# Antibody Fv variants against a YABBY family protein

The target was a plant-specific transcription factor YABBY family protein from Mesangiospermae.

Target sequence: MIYCHNYNHVIPCLHCHPHSYIRMVQHLIERCLLLYMNRQQCVKALAKYASIRPCITITVWRELEKENKDFFEAYFQALSLQAFYGHI

Starting Fv, with VH and VL each numbered sequentially: VH: QVQLVQSGAEVKKPGASVKVSCKASGYTFTDHAIEWVRQAPRQGLEWMGEIMLILDLSRLNQKFKDRVTMTRDTSTSTVYMELSSLRSEDTAVYYCARPLYFGDPEYWGQGTLVTVSS VL: DIVMTQTPLSLSVTPGQPASISCRSSQSLDDPEGFADLYWYLHKPGQPPQLLIYEISNRESGVPDRFSGSGSGTDFTLKISRVEAEDVGVYYCMQDSVTSNTFGGGTKVEIK

Backbone model:
């Protein structure tokens, strides 16, 4: 498990409505996947546009990977092919 | 063939609002962000904010946080920047731009002159 | 907000000679997560701004190789190896960070 530097400090929104907050993060990650973002790109986007701490995004991403292994395997294969054929 | 076409010049009085449009064409509208940059007479460039269209979320310069709103209309492929409570120092040319994204080059609108005078 | 300070404020260059523009940030842009970035723009009279350099040293499509960027930490440089008449305008650095983007004050480049 990756720990963020502020992991031990309660985030107000996550503290008050943890389920809704996590579902929001998941939804935003899913929208990033529509643009073929890798994890680092998604972490950057959510930090910049939604003020979501990187550790939260990484945690939710990893949980999505664990629950959807076949999807993410195909997804990373598609990312590799997109990078390869984009140079042709 | 990417194009960003902005609405025409405007003259406003102090205290009013202005809404500048930026119509995008030549690409899939929601695949990119749109940012807004202005330049007042005899001044440098100033970043106002940007909207990431796939997320429908904006990142705004704190200087303008209470006065600026950025919205989108996906049916017309148009982004709007609205600046309220106008002051004379808001007189500027306002530009929209599509920032660089992974090999897709940056493009700029033609600019919109907004004049705020009493 | 991160303040970007450019020097010089203006620069008069003989055609074919090199030019160098400095940009200093009030905070380090070194970011192990890669969130911070540094750009260079050219703004010619009567035209929109034009992106020249992204990620400190990468040229945008169509930008001649006489333009180069370098730097790290708080200090960044744009170099023009041979200034041409078409290079006249005001050059801006811009930082892109998690909180906001900030332009430098600009450097006017003229031909003498």
């Amino acid at each position: 498990m990756i720990y963020c530097h502020n992991y031990n400090h309660v985030i107000p929104c996550l503290h008050c409505h943890p389920h809704s907050y996590i579902r929001m993060v998941q939804h935003l990650i899913e929208r990033c996947l529509l643009l073929y973002m890798n994890r680092q790109q998604c972490v950057k986007a959510l930090a910049k546009y939604a003020s979501i701490r990187p550790c939260i995004t990484i945690t939710v991403w990893r949980e999505l990977e664990k629950e959807n292994k076949d999807f993410f395997e195909a997804y990373f294969q598609a990312l590799s092919l997109q990078a390869f054929y984009g140079h042709i | 063939q990417v194009q960003l076409v902005q609405s025409g010049a405007e003259v406003k009085k102090p205290g009013a609002s202005v809404k500048v449009s930026c119509k995008a064409s030549g690409y899939t509208f929601t695949d990119h962000a749109i940012e807004w940059v202005r330049q007042a007479p005899r001044q440098g460039l100033e970043w106002m904010g940007e909207i990431m269209l796939i997320l429908d979320l904006s990142r705004l310069n704190q200087k303008f946080k209470d006065r600026v709103t950025m919205t989108r209309d996906t049916s017309t492929s148009t982004v709007y920047m609205e600046l309220s409570s106008l002051r004379s120092e808001d007189t500027a040319v306002y530009y929209c731009a599509r920032p660089l994204y992974f090999g897709d080059p940056e493009y700029w609108g033609q600019g919109t002159l907004v004049t705020v005078s009493s | 907000d991160i303040v970007m300070t450019q020097t010089p404020l203006s620069l008069s260059v003989t055609p074919g000679q090199p030019a160098s523009i400095s940009c200093r940030s009030s905070q380090s842009l070194d970011d192990p997560e890669g969130f911070a970035d540094l750009y260079w723009y050219l703004h010619k009279p009567g035209q929109p701004p034009q992106l020249l350099i992204y990620e400190i040293s990468n040229r945008e499509s169509g930008v001649p190789d006489r333009f180069s960027g370098s730097g790290s930490g708080t200090d960044f440089t744009l170099k023009i190896s041979r200034v041409e008449a078409e290079d006249v305008g005001v050059y801006y650095c811009m930082q892109d960070s998690v909180t906001s983007n900030t332009f430098g004050g600009g450097t006017k480049v003229e031909i003498k």

Every structure and binding outcome described here came from computation rather than experiment.

## Variant 1

The edit was S to T at VL position 97, where the serine only grazed target K48. With this edit, predicted affinity was preserved, and the starting design remained the template. Threonine was equally peripheral, so its extra methyl probably had little to engage.

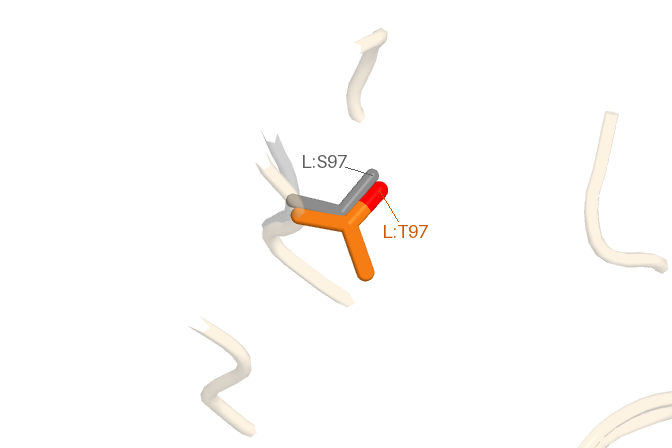
S to T at VL position 97, with the old side chain gray and the new one orange; target residues, blue in other close-ups, are too distant to appear. Throughout, dashed lines are the polar contacts of just the one model drawn; only those that persist from model to model count as bonds in the text.

## Variant 2

Two edits were combined: E to V at VH position 50 and F to N at VL position 35. The glutamate had packed against and hydrogen-bonded to target Y49, while the phenylalanine had covered target V43, K44, A47 and P54. Modelled with the target, this variant seemed a far weaker binder and was dropped. It could not be placed reliably. Losing the hydrogen bond, the aromatic packing or both may have been responsible.

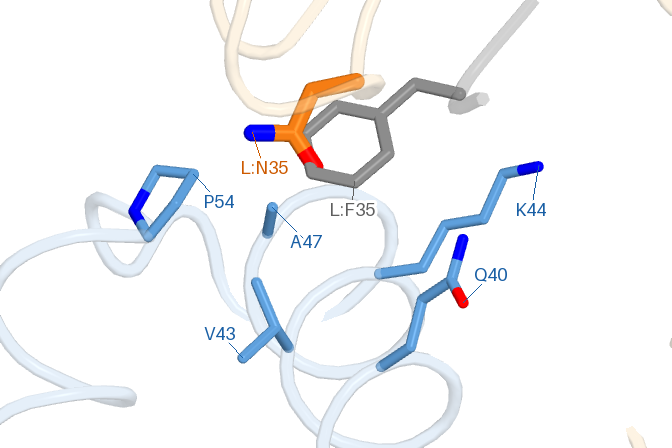
F to N at VL position 35, with target Q40, V43, K44, A47 and P54.

## Variant 3

E to D at VL position 33 shortened a residue that had a backbone hydrogen bond with target Q40. On this prediction, binding would be about the same, so the template stayed. Aspartate made no lasting target contact, suggesting that the bond contributed little.

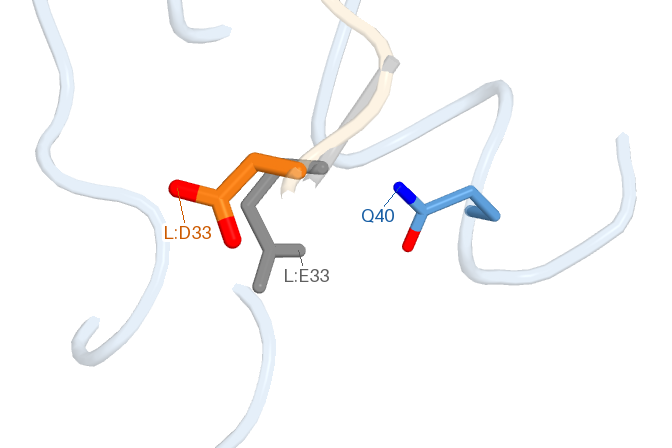
E to D at VL position 33, with target Q40.

## Variant 4

S to T at VH position 58 accompanied F to Q at VL position 35. The serine had brushed target Y49, and the phenylalanine had rested on target V43, K44, A47 and P54. The pair was predicted to be detrimental to binding and was not kept. No dependable bound structure emerged. A polar amide may suit that largely nonpolar patch poorly, although neither edit was tested alone.

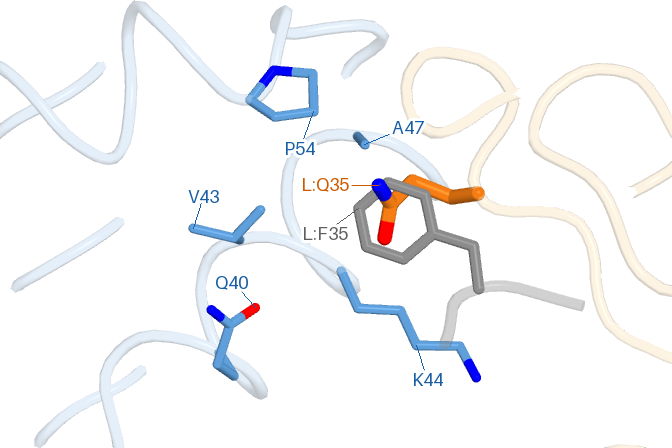
F to Q at VL position 35, with target Q40, V43, K44, A47 and P54.

## Variant 5

The edits were M to L at VH position 52, which had packed against target Y49, and E to Q at VL position 33, which had a backbone hydrogen bond with target Q40. Computed affinity fell, and the template was unchanged. The binding geometry was uncertain. Since VL position 33 had tolerated aspartate, losing the flexible methionine seemed the likelier cause.

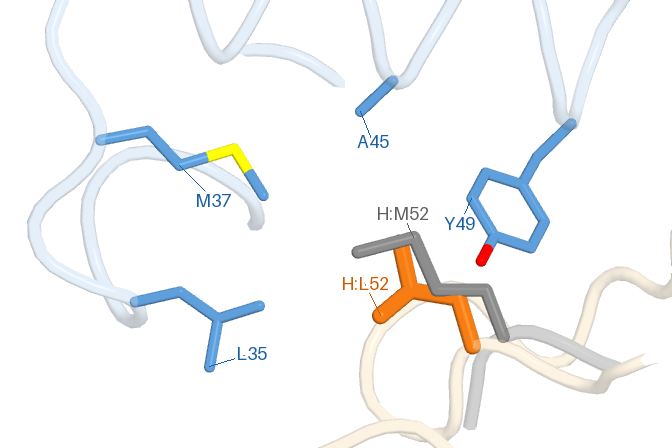
M to L at VH position 52, with target L35, M37, A45 and Y49.

## Variant 6

L to F at VH position 55 replaced a leucine that had packed only against target L28. In the modelled complex, this variant appeared to be a stronger binder, and it became the template. The ring kept target L28 and also reached R31, C32, A45, L46 and Y49. The larger side chain probably filled a mostly hydrophobic pocket among these helical residues more completely.

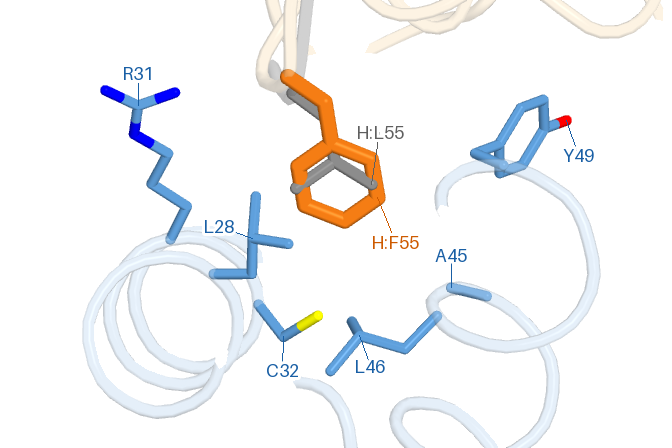
L to F at VH position 55, with target L28, R31, C32, A45, L46 and Y49.

## Variant 7

This variant paired S to A at VH position 58 with F to K at VH position 102. The serine had lightly touched target Y49, and the phenylalanine had leaned on target Q41. By prediction, the edits would make binding stronger, and both were carried forward. Alanine remained marginal, whereas lysine hydrogen-bonded to target Q41 and the backbone of target Y36. Those bonds offered a plausible explanation, though this variant did not separate the two edits.

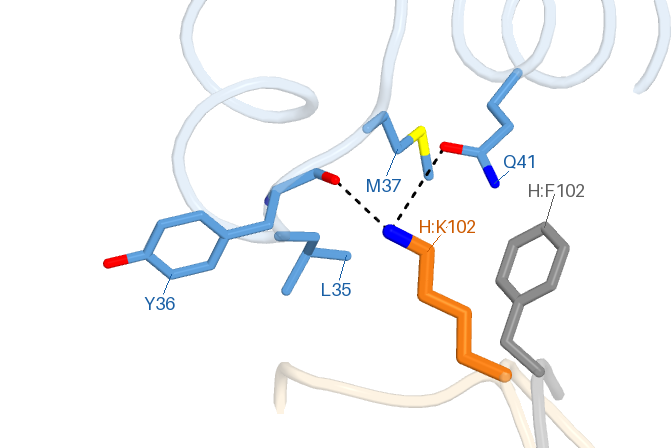
F to K at VH position 102, with target L35, Y36, M37 and Q41.

## Variant 8

T to L at VH position 30 came with E to Y at VL position 33. In the template, these residues only skimmed target L35 and Q40, respectively. The combination was predicted to be neutral for binding and was not adopted. Leucine still hardly reached target L35, tyrosine packed against target P54, and VL V98 gained contact with target A47. The added packing brought no evident benefit.

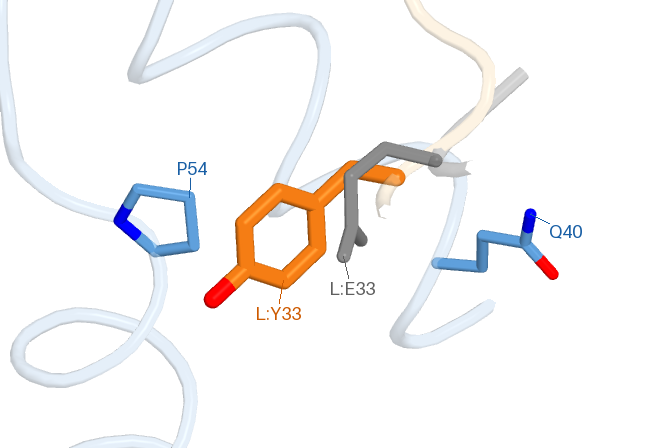
E to Y at VL position 33, with target Q40 and P54.

## Variant 9

A to V at VH position 58 enlarged a residue in faint contact with target Y49. Expected affinity held steady, and the template kept alanine. Valine only brushed target N8 and Y49, probably sitting too far out for its bulk to matter.

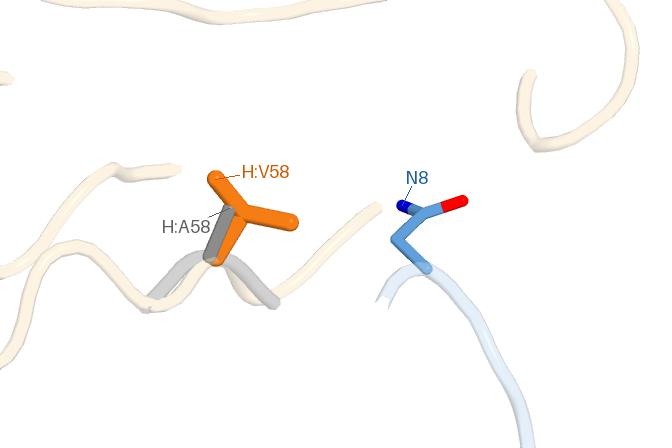
A to V at VH position 58, with target N8.

## Variant 10

The edit was M to V at VH position 52, where methionine lay against target Y49. As modelled, the variant looked a much weaker binder and was set aside. Valine still met target Y49, but VH L57 lost its packing on that residue, and VL V98 lost its packing on target K48. A shorter, branched side chain may have disturbed how the surrounding loops sat on the target.

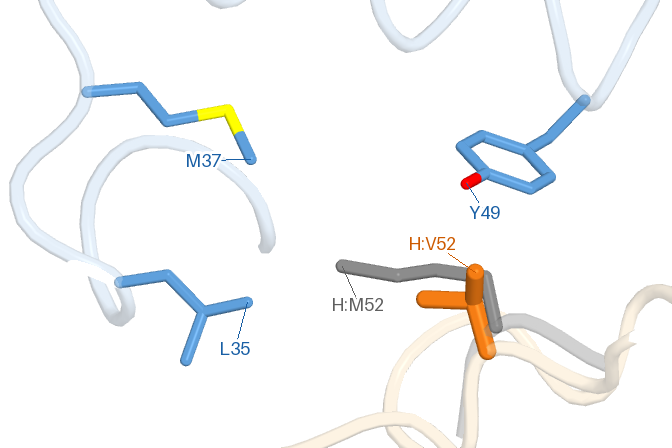
M to V at VH position 52, with target L35, M37 and Y49.

## Variant 11

Y to F at VH position 101 removed the hydroxyl from a ring that scarcely reached target L35 and M37. On this prediction, the edit would strengthen binding, and it entered the template. Phenylalanine packed against both residues, and VH K102 gained packing on target Y36. Without a polar group to accommodate, the ring could presumably settle closer to this hydrophobic surface.

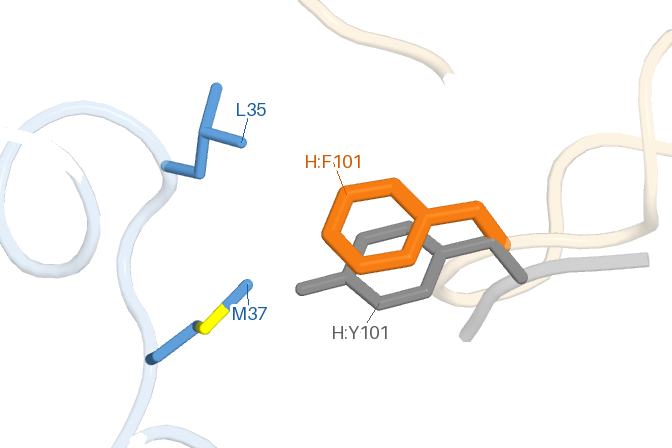
Y to F at VH position 101, with target L35 and M37.

## Variant 12

F to G at VH position 55 was combined with L to M at VH position 57. The ring had occupied the pocket of target L28, R31, C32, A45, L46 and Y49, and the leucine had contacted target L28, Y49 and A50. The edits were predicted to be highly detrimental to binding and were discarded. The complex could not be modelled with confidence. Glycine would leave the pocket empty, a likely cost, but methionine's share was unknown.

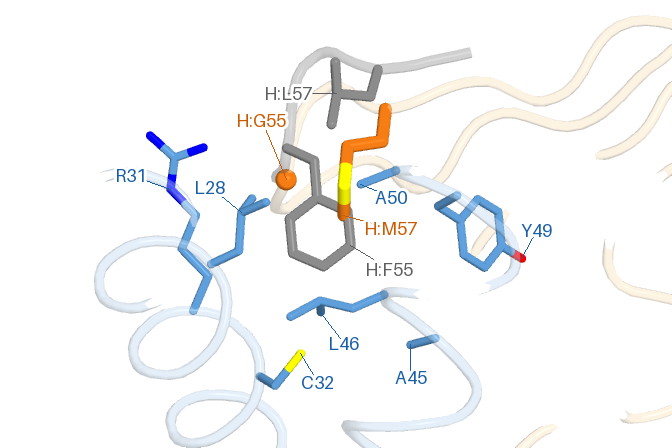
F to G at VH position 55 and L to M at VH position 57, with target L28, R31, C32, A45, L46, Y49 and A50.

## Variant 13

F to M at VL position 35 replaced the ring lying across target V43, K44, A47 and P54. Predicted affinity was about the same, and the template kept phenylalanine. Methionine packed against target V43 and K44 and made a backbone hydrogen bond with K44, which also gained a salt bridge to VL D37. These polar contacts may have offset the smaller hydrophobic footprint.

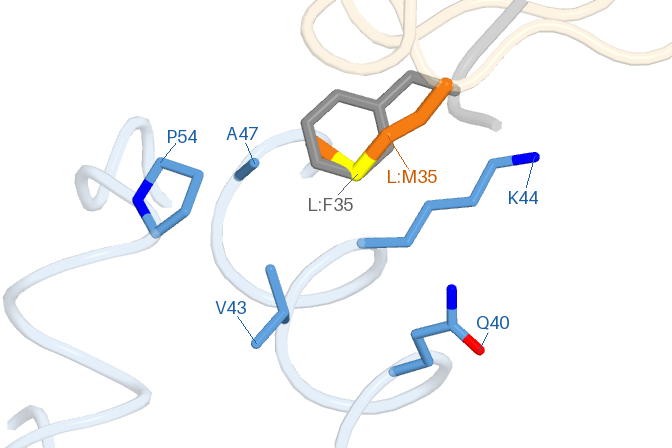
F to M at VL position 35, with target Q40, V43, K44, A47 and P54.

## Variant 14

The edit was K to V at VH position 102, where lysine packed against target Y36 and hydrogen-bonded to its backbone. The modelled variant was seemingly a weaker binder, so lysine stayed. Valine held no stable target contact, probably because its side chain is short and cannot donate a hydrogen bond.

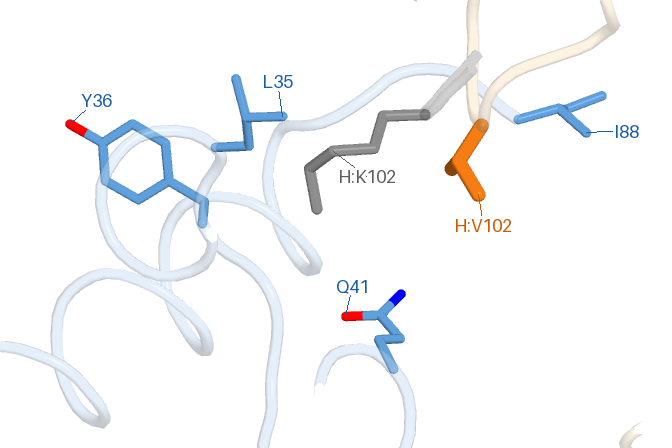
K to V at VH position 102, with target L35, Y36, Q41 and I88.

## Variant 15

F to R at VH position 55 exchanged the ring seated among target L28, R31, C32, A45, L46 and Y49. According to the prediction, binding would be far weaker, and the edit was rejected. No trustworthy placement was found. Arginine would likely bury a charge in a mostly nonpolar pocket, beside the positive target R31.

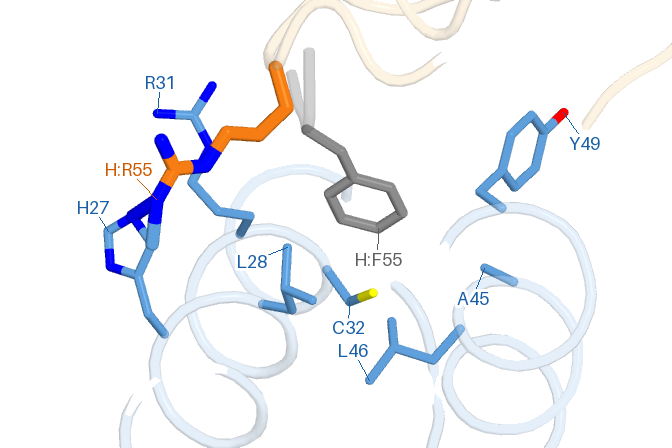
F to R at VH position 55, with target H27, L28, R31, C32, A45, L46 and Y49.

## Variant 16

R to D at VH position 59 was paired with V to Y at VL position 98. Arginine had packed against target Y49 and the like-charged K48, and valine against target A47 and K48. Together the edits were predicted to be neutral for binding, and neither was kept.

Both new residues retained that packing, and target K48 gained a salt bridge with the aspartate and a hydrogen bond with VL N101. VL F35 gained a backbone hydrogen bond with target K44 but lost contact with target P54. The contacts did not clearly explain why better charge pairing gave no net gain.

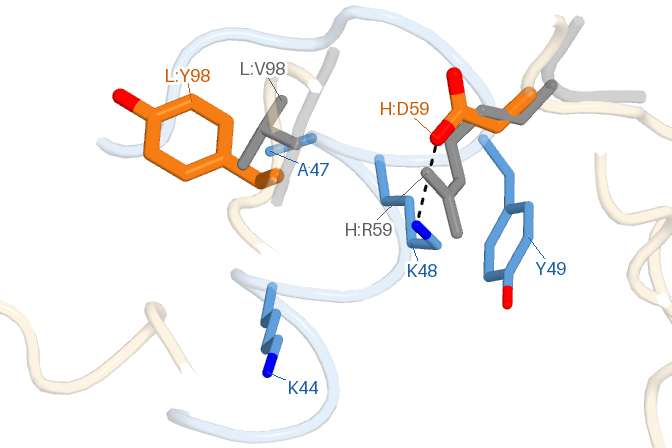
R to D at VH position 59 and V to Y at VL position 98, with target K44, A47, K48 and Y49.

## Variant 17

The edits were M to I at VH position 52 and L to V at VH position 57. Both old residues had packed against target Y49, and the leucine also against target L28 and A50. Computed affinity dropped sharply, and the template stood. No reliable bound arrangement was obtained. Two beta-branched side chains may have fitted poorly around target Y49, in line with the earlier valine at VH position 52.

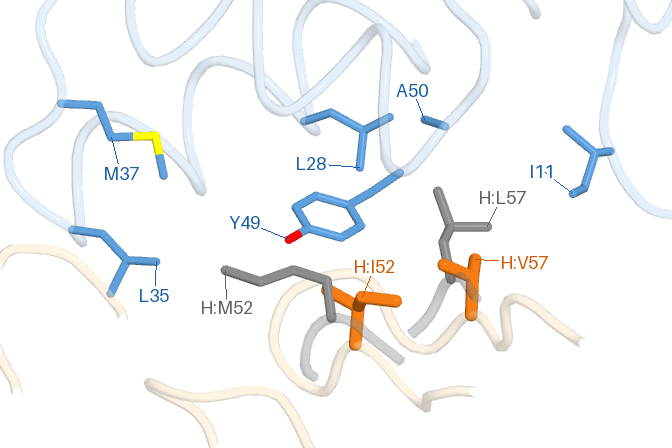
M to I at VH position 52 and L to V at VH position 57, with target I11, L28, L35, M37, Y49 and A50.

## What the predictions favored

The best design was variant 11, which carried four VH edits: L to F at position 55, S to A at position 58, Y to F at position 101 and F to K at position 102. It was predicted to bind far better than the start, with moderate confidence in the modelled interface.

Final sequence: VH: QVQLVQSGAEVKKPGASVKVSCKASGYTFTDHAIEWVRQAPRQGLEWMGEIMLIFDLARLNQKFKDRVTMTRDTSTSTVYMELSSLRSEDTAVYYCARPLFKGDPEYWGQGTLVTVSS VL: DIVMTQTPLSLSVTPGQPASISCRSSQSLDDPEGFADLYWYLHKPGQPPQLLIYEISNRESGVPDRFSGSGSGTDFTLKISRVEAEDVGVYYCMQDSVTSNTFGGGTKVEIK

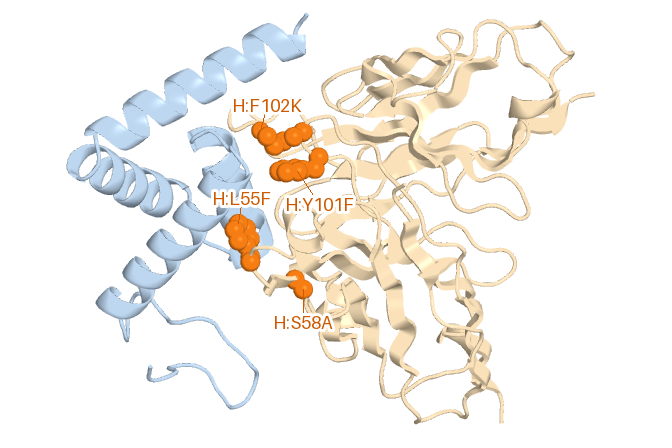
The whole final complex, with the target pale blue, the binder pale orange and side chains that differ from the start as orange spheres.

The predictions favored hydrophobic packing against the target's helices. VH F55 filled the pocket around target L28, C32 and L46, while VH E50, M52 and L57 surrounded target Y49. Nearby, phenylalanine at VH position 101 suited target L35 and M37, and a long hydrogen-bond donor, lysine, at VH position 102 reached the backbone of target Y36. VL position 35 accepted either phenylalanine or methionine against target V43 and K44. VH position 58 and VL positions 33 and 97 tolerated conservative single edits.

The predictions argued against arginine at VH position 55 and valine at VH position 52 or 102. On the less direct evidence of paired edits, they also disfavored glycine at VH position 55, other branched residues at VH position 52 and polar amides at VL position 35.